Design review: a nanobody against a thioredoxin family protein

The target is a thioredoxin family protein from Mucilaginibacter sp.; the sequence used may be one domain of it. Proteins of this family commonly do redox chemistry through a pair of nearby cysteines. The binder is a nanobody of 124 residues. All structures here are computed, and every change in binding is a prediction, not a measurement.

Target sequence: MNKKLQLNLLSLSWLIFFLNLPLIGKSQINTKPAAQINFVKSSWAQALKKAKEEHKYVFVDAYATWCAPCRQMKETTFKNKEVAAFFNKNFINLAIDAEKGEGIELAEKWGLESYPTVYILNSKGVIISTKEGLTDAADMIRFGKSALVN

Starting binder sequence: QVQLQESGGGLVQAGDSLRLSCAASGRDLEKFHFGWFRQAPGKEREFVAGISATRGFTHYADFVKGRFTISRDNVKNTVYLQMNSLKPEDTAVYYCAAIDPERANDDDPEFEYWGQGTQVTVSS

Residues are numbered sequentially along each chain as shown, not by an antibody scheme. In the starting model, all three CDR loops of the binder reach the target. His33 in CDR1 lies against target Trp66 and hydrogen-bonds to target Glu99. In CDR2, Ser52 and His59 also meet Trp66, Arg55 forms a salt bridge with target Glu108, Phe57 sits among target Ala107, Leu112, Glu113 and Tyr115, and the backbone of Thr58 pairs with that of Glu113 and Tyr115. In CDR3, Ala104, Pro109 and Phe111 cover Trp66, while Asn105 rests on target Lys100. Each candidate below changes the parent sequence, meaning the best design so far, which is replaced only when a candidate is predicted to do better.

1. Applied to this binder, glycine 56 to arginine with phenylalanine 57 to serine is predicted to be detrimental to binding the target. Both sit in CDR2. Phe57 touches four target residues, but Ser57 keeps only Tyr115, and Arg56 finds no lasting partner. A likely reason is that serine is too small and polar to replace the ring, though the pair cannot be separated. The parent sequence stays.

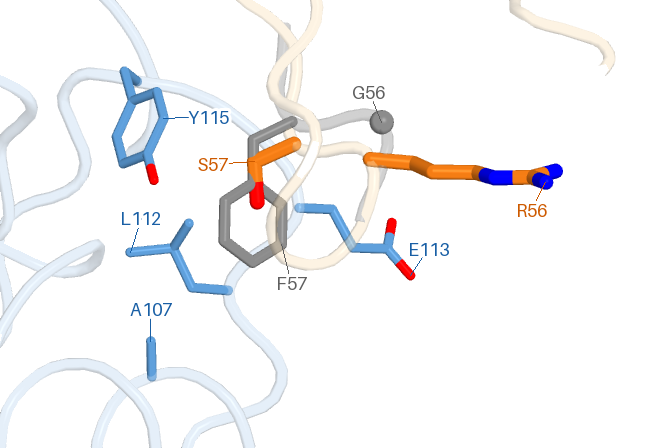
Glycine 56 to arginine and phenylalanine 57 to serine, with the old side chain in gray, the new one in orange and target residues Ala107, Leu112, Glu113 and Tyr115 in blue. These views use one predicted model apiece and draw its polar contacts as dashes; the description keeps to bonds found in a majority of the models.

2. The isoleucine 51 to valine and threonine 58 to glutamine substitutions, both in CDR2, are together predicted to reduce affinity for the target. In the parent sequence, Ile51 only grazes Trp66, while Thr58 pairs through its backbone with Glu113 and Tyr115. The model of this candidate is too uncertain to show what replaces those contacts, so the cause stays open. Neither mutation is kept.

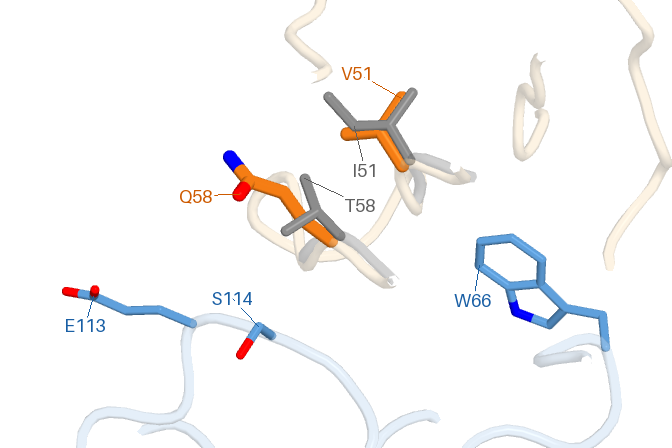
Isoleucine 51 to valine and threonine 58 to glutamine, shown with target residues Trp66, Glu113 and Ser114.

3. Binder with glycine 50 to arginine and isoleucine 51 to valine: a much weaker predicted hit than the parent sequence. Gly50 and Ile51 both lie at the start of CDR2, lightly touching Trp66. No reliable arrangement emerges for the new side chains. One inference is that a long, charged arginine is hard to fit where glycine had no side chain at all, but valine 51 came with it. The parent sequence is unchanged.

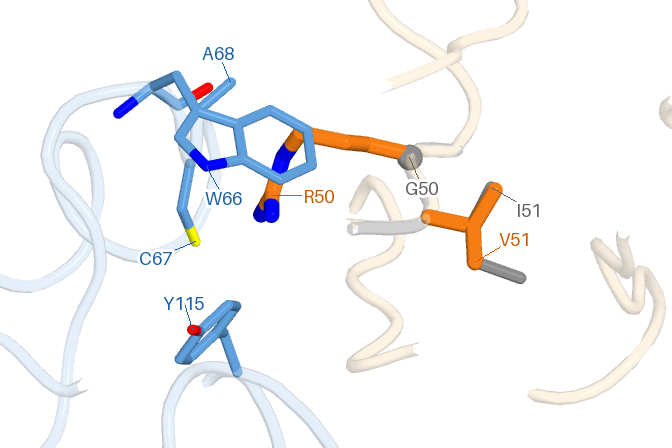
Glycine 50 to arginine and isoleucine 51 to valine, with the variant laid onto the earlier design's pose beside target residues Trp66, Cys67, Ala68 and Tyr115.

4. Tagged isoleucine 51 to threonine and asparagine 105 to glutamate; the binder is now predicted to bind the target less readily. Thr51, in CDR2, keeps the same faint touch on Trp66. In CDR3, Asn105 rested on Lys100, but Glu105 holds no steady contact, even though its charge is opposite to that of the lysine. Arg55 also loses its packing against Glu108. Which mutation does the harm is unresolved, and both are dropped.

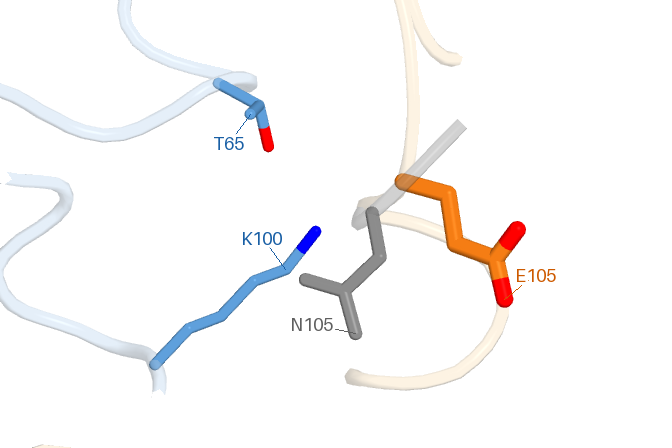
Asparagine 105 to glutamate, shown with target residues Thr65 and Lys100.

5. Applied to this binder, serine 52 to tyrosine with phenylalanine 57 to tryptophan is predicted to be strongly detrimental to binding the target. Both are in CDR2: Ser52 sits on Trp66, and Phe57 among Ala107, Leu112, Glu113 and Tyr115. The new contacts cannot be read with confidence. Both replacements are bulkier, so crowding is a reasonable inference, with no way to say which side chain matters more. The parent sequence carries on.

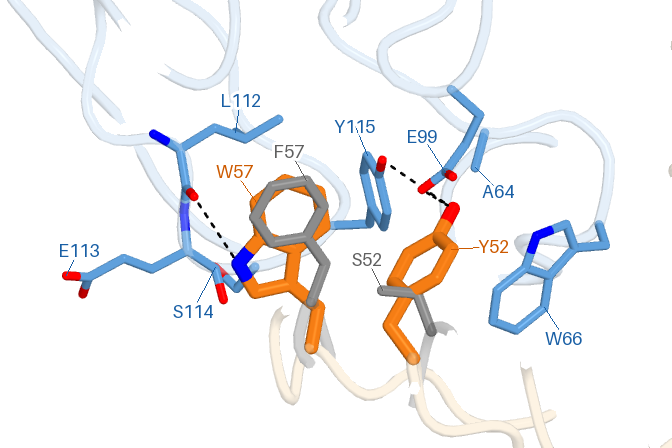
Serine 52 to tyrosine and phenylalanine 57 to tryptophan, shown with target residues Ala64, Trp66, Glu99, Leu112, Glu113, Ser114 and Tyr115.

6. The histidine 33 to lysine substitution, in CDR1, is predicted to be roughly neutral with respect to affinity for the target. Lys33 still lies on Trp66 and exchanges the hydrogen bond to Glu99 for a salt bridge, as its positive charge allows. Elsewhere, binder Ile99 gains Trp66 and binder Asp108 gains a salt bridge with target Arg71, while Phe47 leaves Ala68 and Pro69 and the Ala104 backbone loses its hydrogen bond to Thr65. These gains and losses may offset one another. His33 stays.

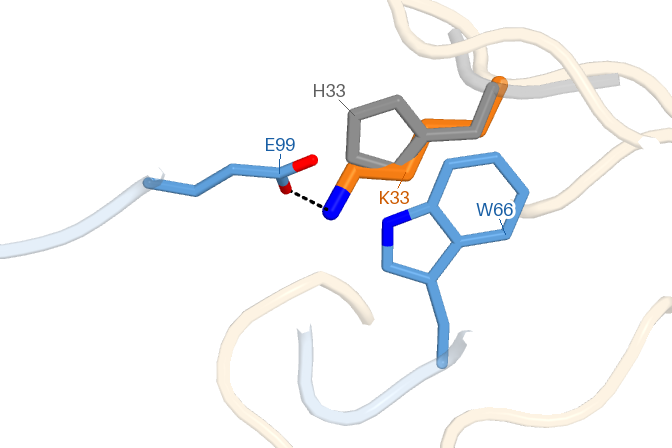
Histidine 33 to lysine, shown with target residues Trp66 and Glu99.

7. Binder with histidine 33 to phenylalanine and serine 52 to tryptophan: a far weaker predicted hit than the parent sequence. His33 had both Trp66 and Glu99 as partners, and Ser52 had Trp66. The modelled interface is not dependable enough to trace the new contacts. Phenylalanine cannot make the side-chain hydrogen bond that histidine can, and tryptophan is much larger than serine; either could contribute. Neither is carried forward.

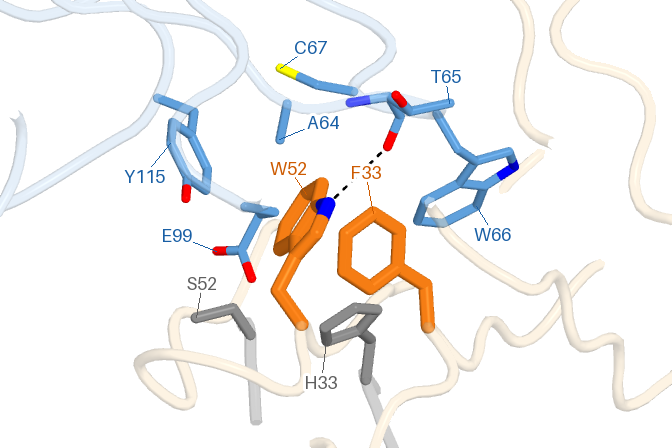
Histidine 33 to phenylalanine and serine 52 to tryptophan, shown with target residues Ala64, Thr65, Trp66, Cys67, Glu99 and Tyr115.

8. Tagged serine 52 to leucine; the binder is now predicted to bind the target far less readily. This mutation stands alone, so the loss belongs to position 52. Ser52 is a small, polar CDR2 residue against Trp66, and leucine is larger and greasy. The model gives no trustworthy view of Leu52, but bulk at this spot is a plausible cause. Serine remains.

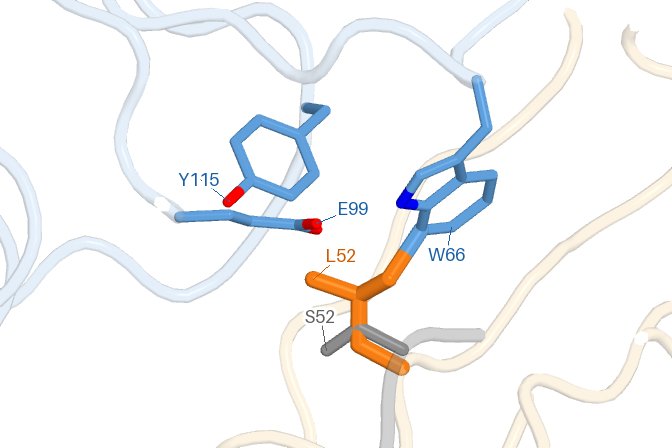
Serine 52 to leucine, shown with target residues Trp66, Glu99 and Tyr115.

9. Applied to this binder, isoleucine 51 to glycine with phenylalanine 57 to valine is predicted to be detrimental to binding the target. Ile51 offers Trp66 little, whereas Phe57 covers Ala107, Leu112, Glu113 and Tyr115. The resulting contacts are unclear in the model. Valine is greasy but smaller than phenylalanine and has no ring, so it probably fills this site less well; glycine 51 may also play a part. The parent sequence holds.

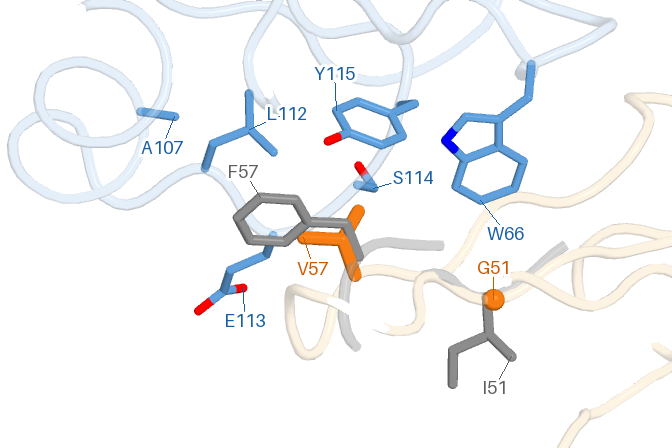
Isoleucine 51 to glycine and phenylalanine 57 to valine, shown with target residues Trp66, Ala107, Leu112, Glu113, Ser114 and Tyr115.

10. The histidine 59 to phenylalanine and alanine 104 to histidine substitutions are together predicted to be about neutral with respect to affinity for the target. In CDR2, Phe59 keeps all of His59's neighbors: Trp66, Cys67, Pro69 and Tyr115. An aromatic ring seems to be enough for those contacts. In CDR3, His104 still hydrogen-bonds to Thr65 but now rests on it instead of on Trp66, and Asn105 leaves Lys100. Neither mutation is adopted.

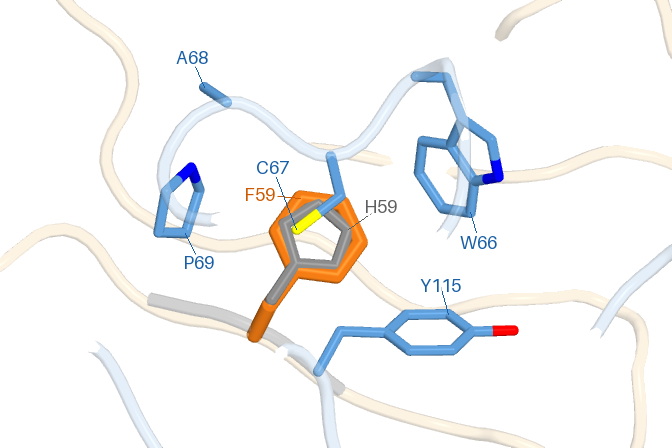
Histidine 59 to phenylalanine, shown with target residues Trp66, Cys67, Ala68, Pro69 and Tyr115.

11. Binder with threonine 58 to aspartate and phenylalanine 111 to tyrosine: a weaker predicted hit than the parent sequence. In CDR2, Asp58 keeps its backbone pairing with Tyr115 but loses the one with Glu113. In CDR3, Tyr111 makes only slight contact with Trp66, where Phe111 lay firmly against it. Both changes thin the interface, and the pair does not show which costs more. The parent sequence remains.

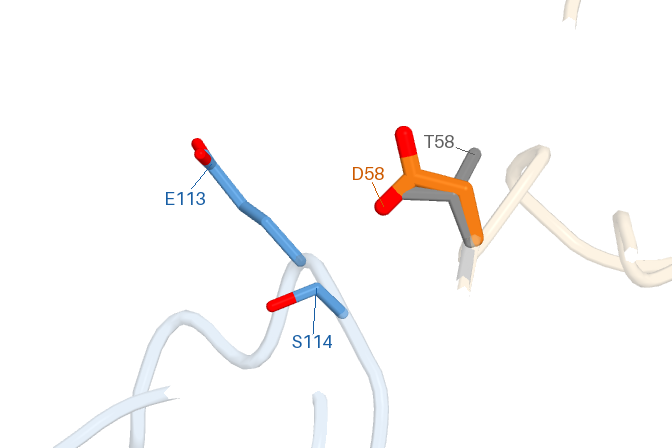
Threonine 58 to aspartate, with the old binder laid onto the new pose beside target residues Glu113 and Ser114.

12. Tagged phenylalanine 57 to tyrosine and aspartate 107 to proline; the binder is now predicted to bind the target much more readily. Tyr57, in CDR2, keeps every neighbor of Phe57: Ala107, Leu112, Glu113 and Tyr115. In CDR3, position 107 has no steady target contact before or after, and Ser52 even loses its packing on Trp66. The contacts therefore do not explain so large a gain, and the credit cannot be divided. Both mutations enter the parent sequence.

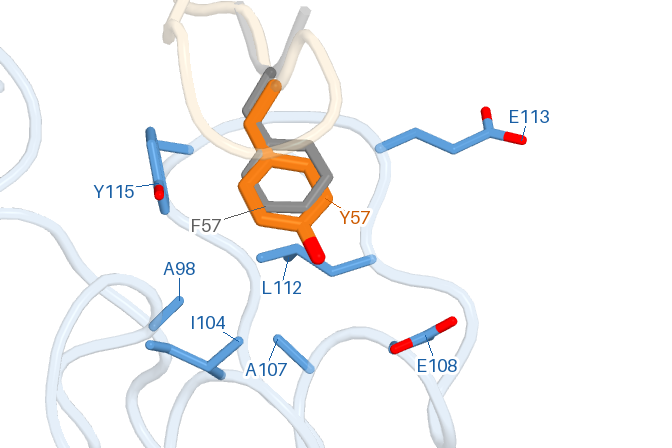
Phenylalanine 57 to tyrosine, shown with target residues Ala98, Ile104, Ala107, Glu108, Leu112, Glu113 and Tyr115.

13. Applied to this binder, glutamate 102 to aspartate is predicted to be about neutral for binding the target. Position 102 lies in CDR3 but has no steady target contact with either side chain. Both are acidic and differ only slightly in length, which fits the small effect. Glu102 stays.

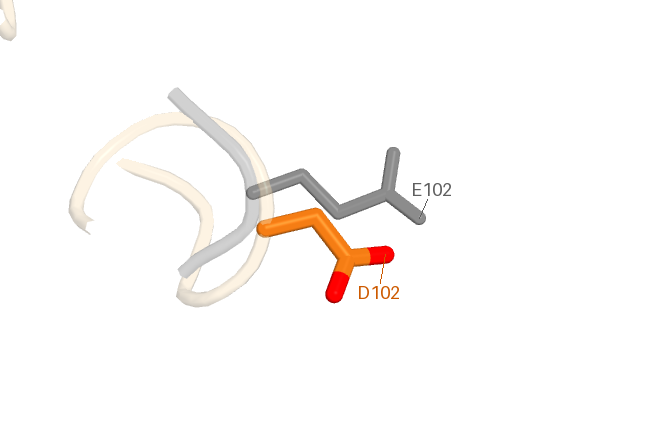
Glutamate 102 to aspartate, with no target residue close enough to be drawn.

14. The threonine 54 to arginine and threonine 58 to aspartate substitutions, both in CDR2, are together predicted to enhance affinity for the target. Arg54 gives up Thr54's contact with Glu99 and finds no steady replacement, and Ser52 loses its hydrogen bond to Glu99. Asp58 keeps both backbone pairings, with Glu113 and Tyr115. The listed contacts do not account for the gain, and it cannot be assigned to one mutation. Both join the parent sequence.

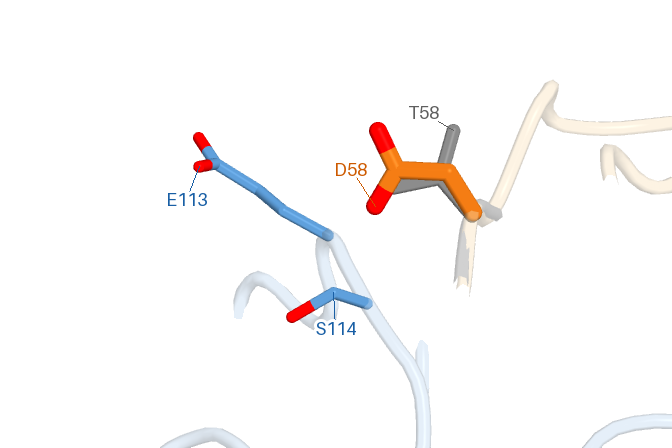
Threonine 58 to aspartate, shown with target residues Glu113 and Ser114.

15. Binder with phenylalanine 111 to methionine: a predicted hit about equal to the parent sequence. Met111, in CDR3, still covers Trp66, and nearby Pro109 gains contact with Thr65. Methionine is greasy and fairly large, so it can plausibly stand in for the ring here. Phe111 is retained.

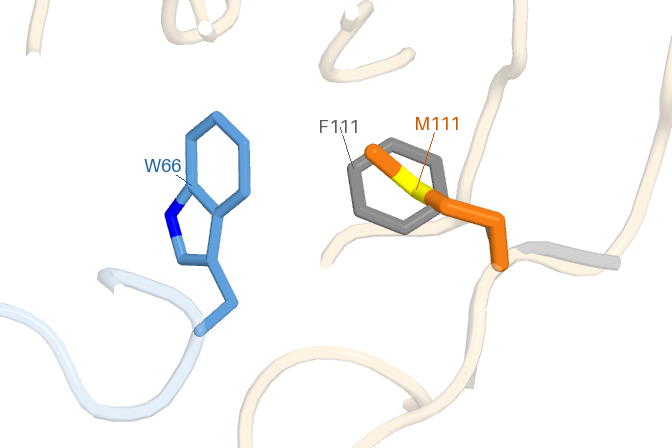
Phenylalanine 111 to methionine, shown with target residue Trp66.

16. Tagged aspartate 106 to serine; the binder is now predicted to bind the target more readily. Asp106, in CDR3, had no steady partner, and Ser106 brushes Thr65 and Trp66. Its neighbor Pro107 now reaches Ala68 and Arg71, although Asn105 lets go of Lys100. Swapping a charged side chain for a small neutral one may let the loop settle closer. As a lone mutation, it earns the predicted gain itself, and it is carried forward.

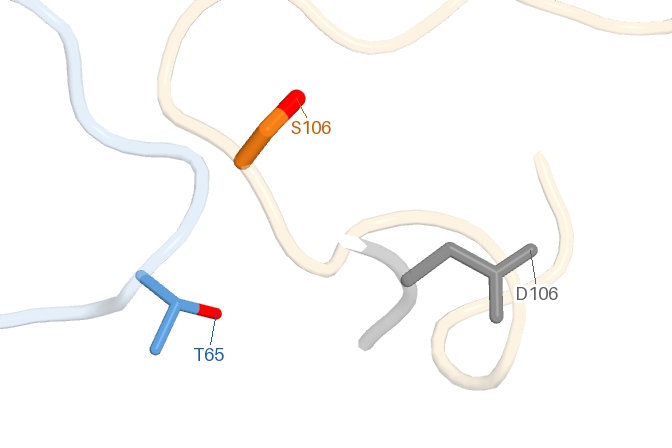
Aspartate 106 to serine, with the old binder laid onto the new pose beside target residue Thr65.

17. Applied to this binder, arginine 55 to asparagine with proline 107 to tyrosine is predicted to be detrimental to binding the target. Uncharged Asn55 cannot keep the CDR2 salt bridge with Glu108 and only skims Ala98, Glu99 and Tyr115. In CDR3, Tyr107 gains Thr65, Cys67 and Cys70 while keeping Arg71, but loses Ala68. His33 also loses its hydrogen bond to Glu99, while Ser52 gains one. The added contacts do not rescue the pair, and the lost salt bridge is a likely contributor. The parent sequence stays.

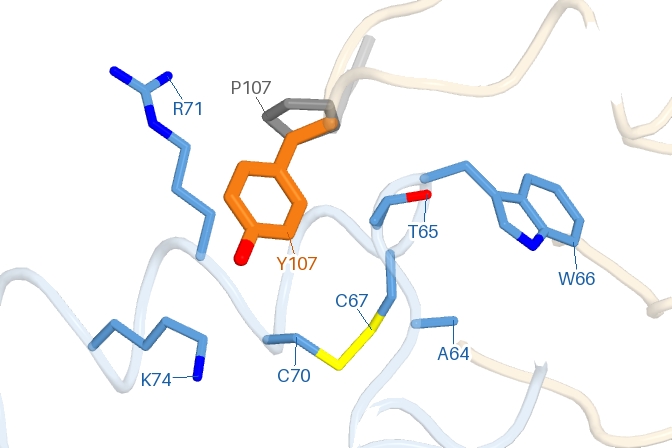
Proline 107 to tyrosine, shown with target residues Ala64, Thr65, Trp66, Cys67, Cys70, Arg71 and Lys74.

18. The glycine 50 to alanine and alanine 104 to isoleucine substitutions are together predicted to reduce affinity for the target. Ala50, in CDR2, presses more firmly on Trp66, and Ile104, in CDR3, stays on it. However, the backbone of residue 104 loses its hydrogen bond to Thr65, His33 loses Glu99, and Pro107 loses Ala68. The extra bulk may disturb this close-fitting region, though the two mutations cannot be told apart. Neither is kept.

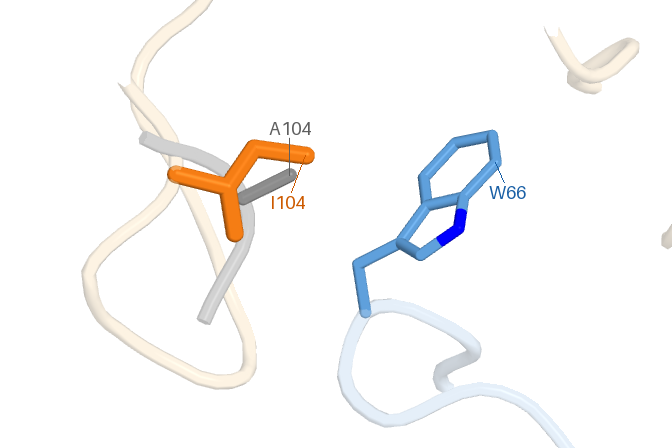
Alanine 104 to isoleucine, shown with target residue Trp66.

The best design overall is therefore the one from candidate 16. It carries tyrosine 57, proline 107, arginine 54, aspartate 58 and serine 106, and is predicted to bind far better than the starting design.

Final binder sequence: QVQLQESGGGLVQAGDSLRLSCAASGRDLEKFHFGWFRQAPGKEREFVAGISARRGYDHYADFVKGRFTISRDNVKNTVYLQMNSLKPEDTAVYYCAAIDPERANSPDPEFEYWGQGTQVTVSS

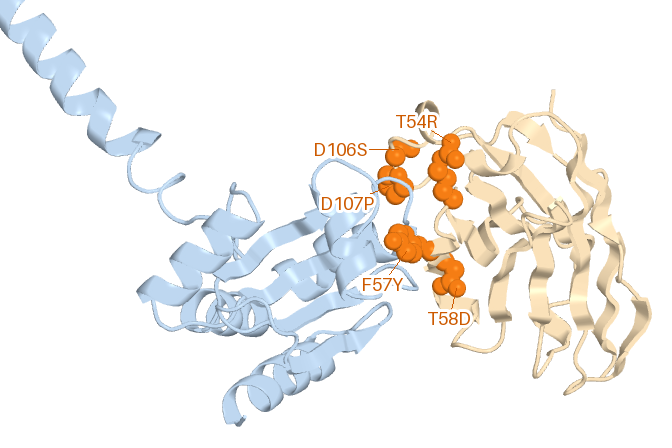
The whole final complex, with the target in pale blue, the binder in pale orange and the side chains that differ from the start as orange spheres.

What this target wants from a binder, as far as the predictions go, is a snug cover over Trp66 and a well-filled site around Ala107, Leu112, Glu113 and Tyr115. For the second, they favor tyrosine at binder position 57, with phenylalanine workable; serine, valine and tryptophan all appear in weaker candidates, though always beside another mutation. Around Trp66, they favor an aromatic side chain at 59 and a large greasy one at 111, where methionine matches phenylalanine. Position 52 should stay small: leucine alone is very costly, and tyrosine and tryptophan appear in equally poor company. Glycine at 50 and alanine at 104 also look worth keeping, on less certain evidence.

Charge matters at the acidic edge. Position 33 does well with a side chain that can engage Glu99, whether histidine or lysine, and arginine 55 is best kept for Glu108. At position 58, the backbone pairing with Glu113 and Tyr115 seems worth protecting; aspartate is compatible with it in the final design, but its own effect is unproven. In CDR3, serine is favored over aspartate at 106, and proline at 107 accompanies the largest predicted gain. The main things to avoid are bulk at position 52, a poorly filled site at 57 and the loss of the charged partner for Glu108.